Researcher: The target is a bacterial transcriptional regulator of the ArsR family, possibly a single domain of it. The site lies across several helices and adjoining loops, and the binder is a 77-residue minibinder.

Target sequence: MIKTILGSEVLEKVLIYFSQREKGYGREIAAFYDINVNQIQKQLKKLEEGAVLVSFLEGRTRVYQFNPSYIFLPELKALVQKAFQFYPSDQVEKLQMNRRRPRQTGKP

Starting binder: MLRRILEAETPEEFREAVEEFVEEQARKYRLPRRIRRALRRLREEPLDPASGFGTLIDMVFEVLAELRRRRRRRRRQ

Modeller: All structures and binding outcomes here are computed, not measured. At the start, binder helix 1 lies against target E75, A78 and L79, and F14 in helix 2 meets target L79, K82, A83 and F86. Helix 4 runs from target E12 and Y87 to Y70, I71 and F72.

Researcher: What is your best estimate: does M1R/T10F/R71I strengthen, weaken or preserve binding?

Modeller: It weakens it greatly, by this estimate. Binder M1 originally touches target E75, T10 grazes target F86, and R71 rests on target F72. The variant has no reliable pose, so contacts cannot tell us which mutation matters.

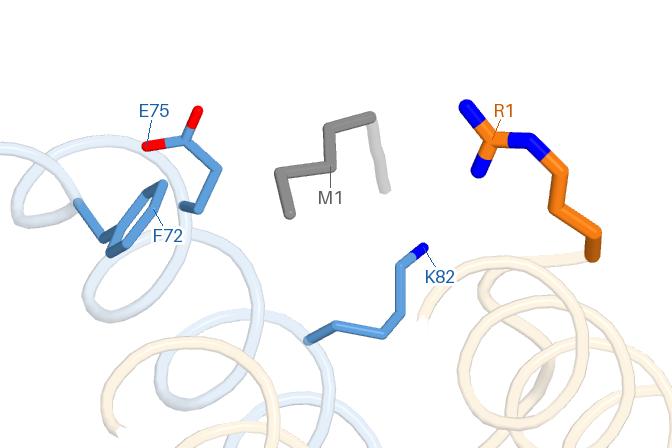
M1R near target F72, E75 and K82, with the variant laid onto the earlier pose (old side chain gray, new orange, target blue). Only one of the repeated predictions is pictured each time, with dashes for its possible hydrogen bonds; some don't hold up in repeat predictions, and the text doesn't count them.

Researcher: Does V60A/R71M damage the predicted interface?

Modeller: Yes, binding likely suffers. In helix 4, M71 keeps target F72 and adds I71, but A60 hardly reaches target L79, which valine packed against. Losing that nonpolar cover may outweigh the gain.

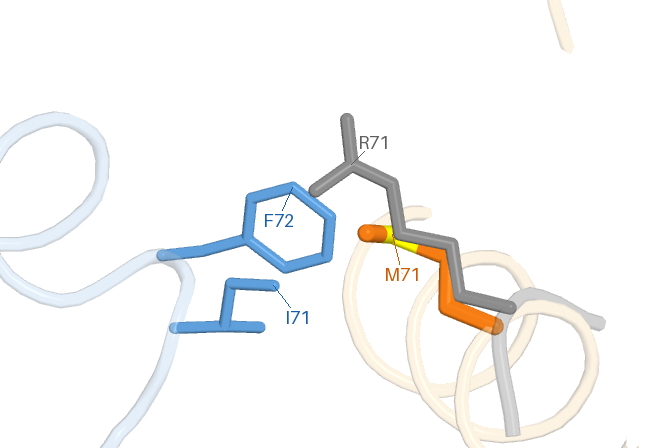
R71M beside target I71 and F72.

Researcher: How does F14I/L64M alter the modelled interaction?

Modeller: It is sharply diminished. Binder I14 keeps target K82 and F86 but loses L79 and A83, while M64 meets target F72 as leucine did. The broad ring at 14 probably fills space that isoleucine cannot, though neither mutation appears alone.

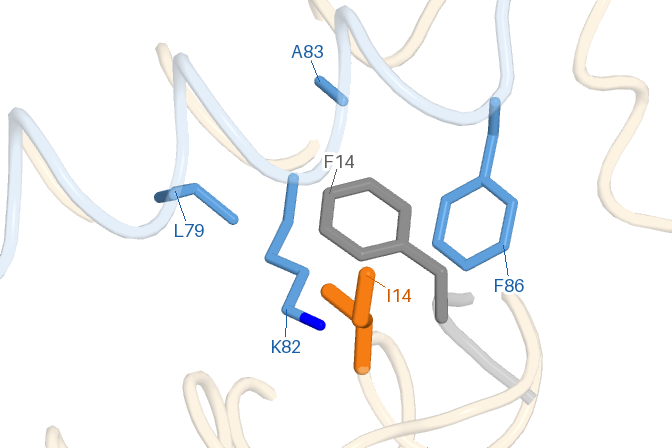
F14I with target L79, K82, A83 and F86.

Researcher: Might T10L/R41E/G54Y make a weaker binder in the model?

Modeller: Yes, a far weaker one, with no dependable pose. In the incumbent, still the starting design, T10 is peripheral and R41 has no steady target contact. G54 hydrogen-bonds through its backbone to target E12, and so close an approach may leave no room for tyrosine.

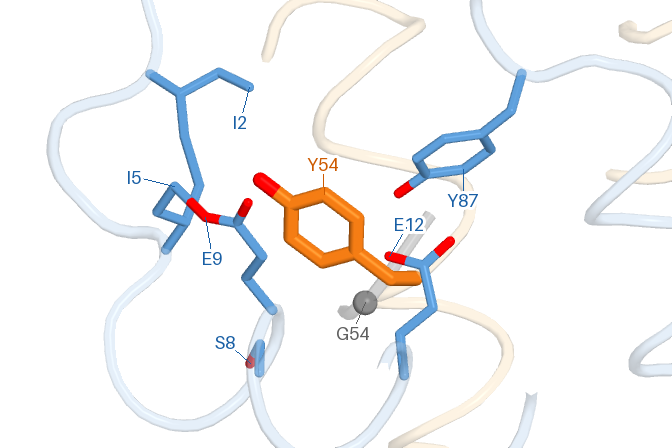
G54Y near target S8, E9, E12 and Y87.

Researcher: My colleague expects T55P/D58E/L64F to bind more poorly than the incumbent. Is that so?

Modeller: No, it is predicted to bind more strongly, and becomes the incumbent. All three sit in helix 4. T55 only brushed target S8, whereas P55 packs against target I5. E58 trades a hydrogen bond to target S8 for packing, keeping L11 and the K46 salt bridge. F64 extends leucine's contact with target F72 to E75 and L76. A larger ring plausibly fills that patch better, but the credit is shared.

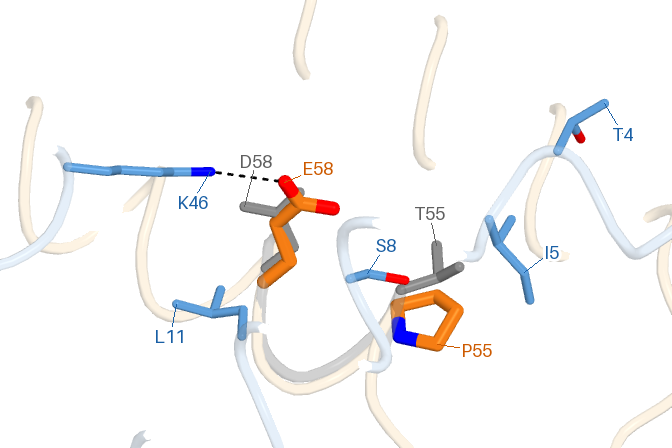
D58E and T55P with target I5, S8, L11 and K46.

Researcher: By your estimate, does P55T/F61L/F64I strengthen, weaken or preserve binding?

Modeller: It weakens predicted binding substantially. Binder T55 gives up target I5, and L61 moves from target K46, L47 and V52 to L11 and L76. I64 retains only target F72. Undoing the new packing at 55 and 64 could explain the drop.

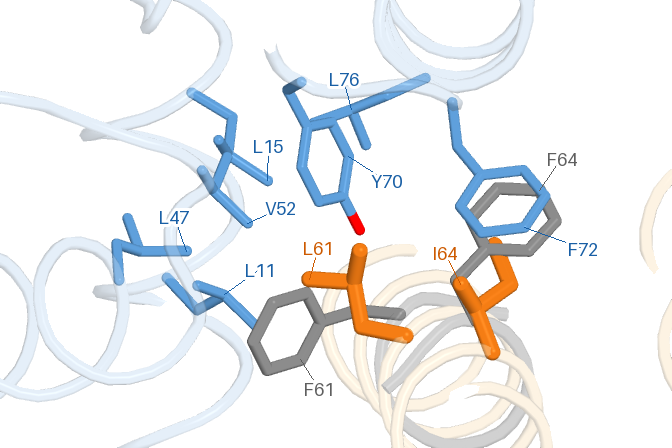
F61L and F64I among target L11, L47, V52, F72 and L76.

Researcher: Would L2F/R70Q damage the interface?

Modeller: No, it likely benefits binding, and both mutations carry forward. In helix 1, F2 lies against target E75 as leucine did, and position 70 has no steady target contact either way. The ring offers more surface, but the contacts do not explain the gain.

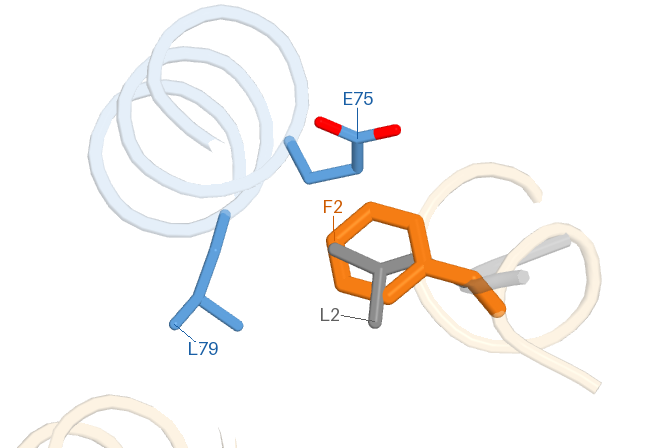
L2F beside target E75 and L79.

Researcher: How does I5M/S51L/F64I change the computed interaction?

Modeller: It is greatly diminished, and no pose is trustworthy. Beforehand, binder I5 skims target L79 and K82, and loop residue S51 skims target E9 and E12. Replacing F64 disturbs the most substantial contact of the three, making it a suspect.

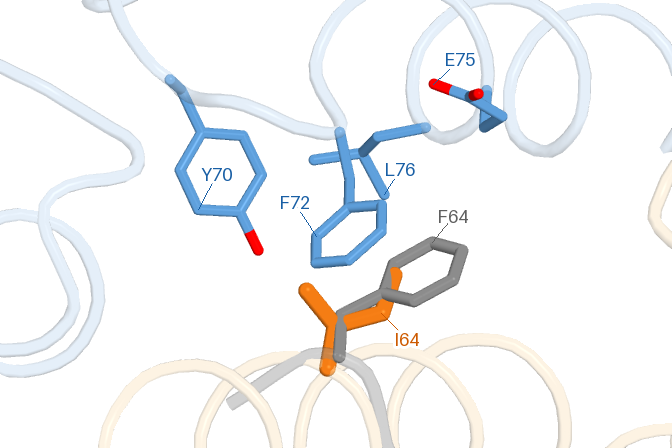
F64I with target Y70, F72, E75 and L76.

Researcher: Is I5E/F64A predicted to be a weaker binder?

Modeller: Yes, much weaker. Binder E5 packs on target L79, putting a charge against a nonpolar side chain. A64 touches target Y70 and F72 but loses E75 and L76. Binder I57 also loses target L79, and F53 loses target Y87, suggesting a wider loosening.

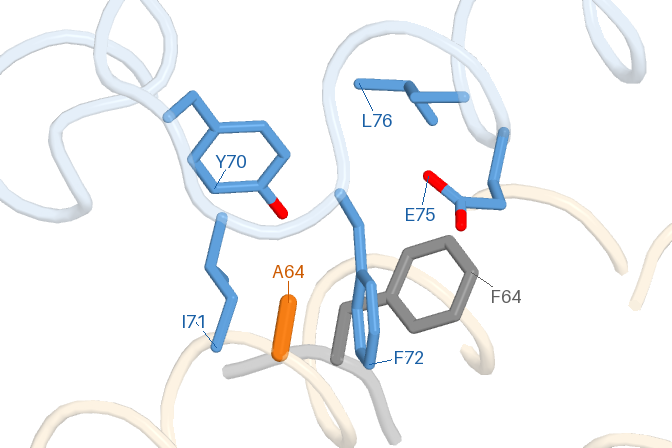
F64A with target Y70, F72, E75 and L76.

Researcher: Is my colleague right to expect poorer binding from L47F/F53Y/F61E?

Modeller: No, modelled binding is stronger, and this design becomes the incumbent. Binder loop position 47 still has no steady target contact. Y53 keeps the backbone hydrogen bond to target E12 and the packing on A83, F86 and Y87. E61 merely grazes target V52, losing phenylalanine's packing, and binder E58 and E62 lose their salt bridges to target K46. These contacts leave the improvement unexplained, but suggest that the F61 ring and those bridges are dispensable.

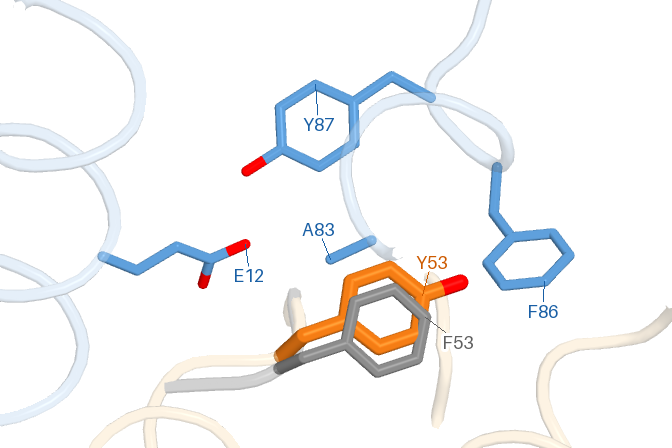
F53Y with target E12, A83, F86 and Y87.

Researcher: What is your estimate for F2A/Y53F/F64V: stronger, weaker or preserved?

Modeller: Far weaker, by this estimate. Binder F2 covers target E75 and L79 in the incumbent, while A2 makes no steady contact. V64 meets target Y70 and F72 but loses E75 and L76. F53 matches tyrosine's contacts, so the two lost rings are likelier causes. Binder E58 regains its salt bridge to target K46 without rescuing the design.

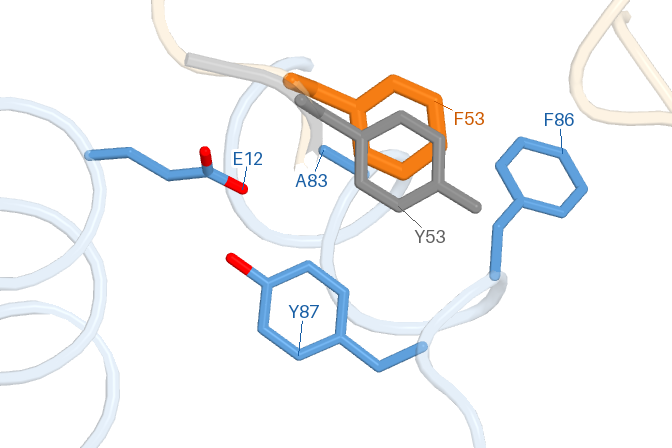
Y53F with target E12, A83, F86 and Y87.

Researcher: Does F2H/G52R harm the modelled interface?

Modeller: Yes, binding likely suffers badly. The smaller, more polar H2 holds neither target E75 nor L79. In the binder loop, G52 just touched target E12. R52 packs on target Y87 and hydrogen-bonds to Q91, but brings its positive charge near target K13. Lost packing and repulsion could both contribute.

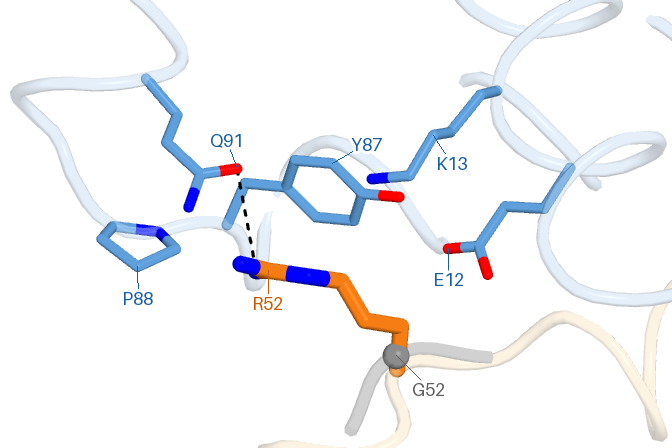
G52R with target E12, K13, Y87 and Q91.

Researcher: How does F2R/F64K alter the interaction?

Modeller: The predicted interaction is severely diminished. Binder R2 keeps target E75 but loses L79. K64 keeps target F72 and forms a salt bridge with E75, yet loses L76, while binder L67 and R71 lose target F72. Pairing charges with that glutamate seems a poor substitute for covering the leucines beside it.

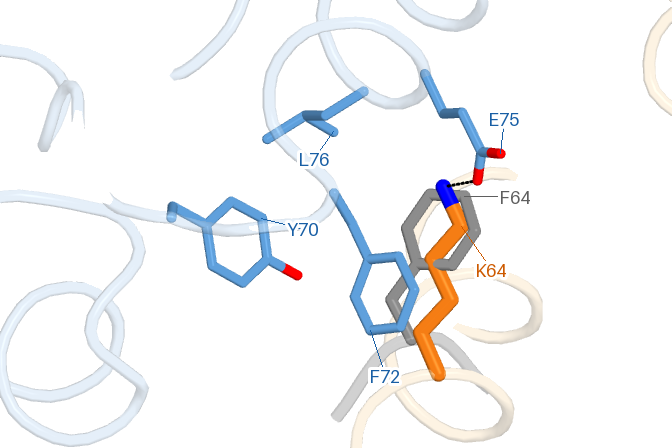
F64K with target Y70, F72, E75 and L76.

Researcher: Might I5S/A65M/R71H weaken predicted binding?

Modeller: Yes, it makes a weaker binder in the model. Binder S5 keeps only a glancing contact with target K82, and M65 adds faint ones with target K46 and G50 to alanine's with Y70. H71 loses target I71 and F72, perhaps lacking arginine's reach. Binder I57 also comes off target L79.

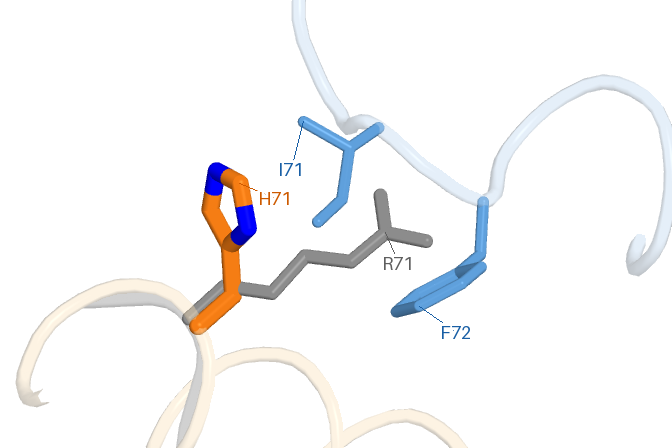
R71H near target I71 and F72.

Researcher: My colleague expects F2A/T10S/L67A to bind more poorly than the incumbent. Do you agree?

Modeller: Yes, the prediction is much poorer. Binder A2 again loses target E75 and L79. S10 still brushes target F86, and A67 still meets target F72, though with less surface to offer. Position 2 shows the clearest loss, without being isolated.

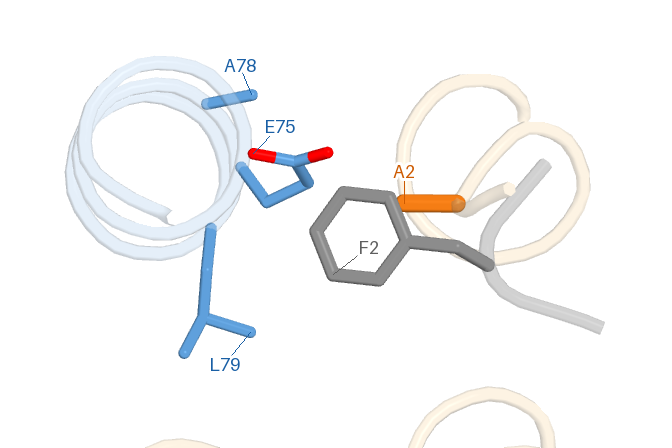
F2A near target E75, A78 and L79.

Researcher: Would you estimate that G52H/I57W strengthens, weakens or preserves binding?

Modeller: It weakens it greatly, by this estimate, leaving no credible pose. In the incumbent, binder G52 skirts target E12, and I57 packs against target E12 and L79. Tryptophan may be too bulky there, though histidine could also disturb the loop.

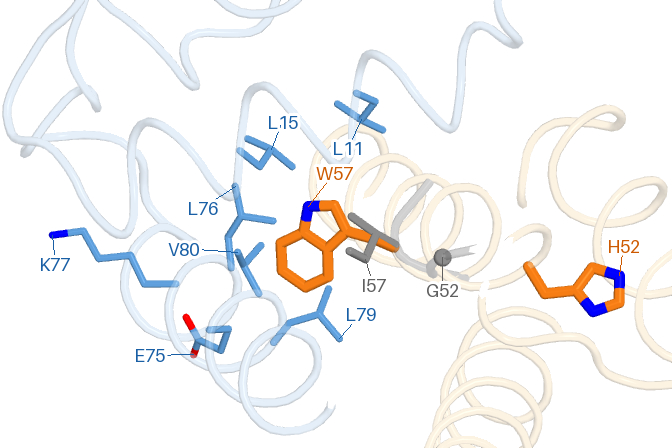
I57W and G52H, with the variant laid onto the earlier pose, near target L11, L15, L76 and L79.

Researcher: Which design is best overall?

Modeller: The one combining T55P/D58E/L64F, L2F/R70Q and L47F/F53Y/F61E. It has a confident modelled interface and is predicted to bind far better than the start.

Final binder: MFRRILEAETPEEFREAVEEFVEEQARKYRLPRRIRRALRRLREEPFDPASGYGPLIEMVEEVFAELRRQRRRRRRQ

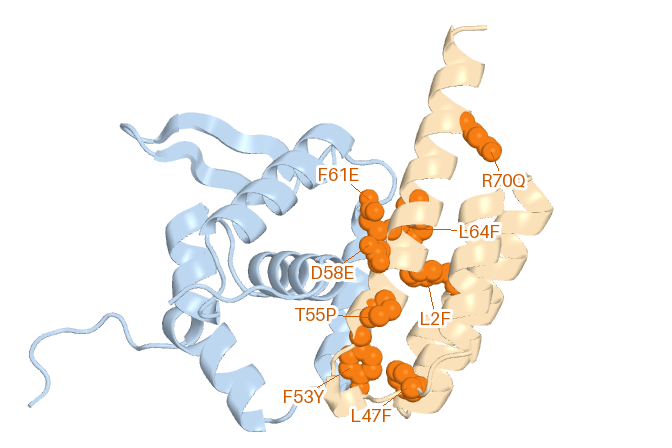
The final complex, with the target pale blue, the binder pale orange and side chains that differ from the start as orange spheres.

Researcher: What does this target want from a binder?

Modeller: The predictions favor broad, largely nonpolar packing, though every design changes several positions, so individual preferences are inferred. Aromatic rings suit four binder positions: F2 on target E75 and L79; F14 on target L79, K82, A83 and F86; Y53 on target A83, F86 and Y87; and F64 on target F72, E75 and L76.

Between them, the predictions favor medium aliphatic side chains, binder I57 and V60, over target L79. Binder L67 and the long R71 cover target F72, and E58 packs on target S8 and L11. Backbone hydrogen bonds join binder 6 and 8 to target K82, and binder 53 and 54 to target E12.

They disfavor small or charged replacements at binder 2 and 64, shrinking 14 or 60, and adding bulk at G52, G54 or I57. Avoid giving up nonpolar packing for a salt bridge.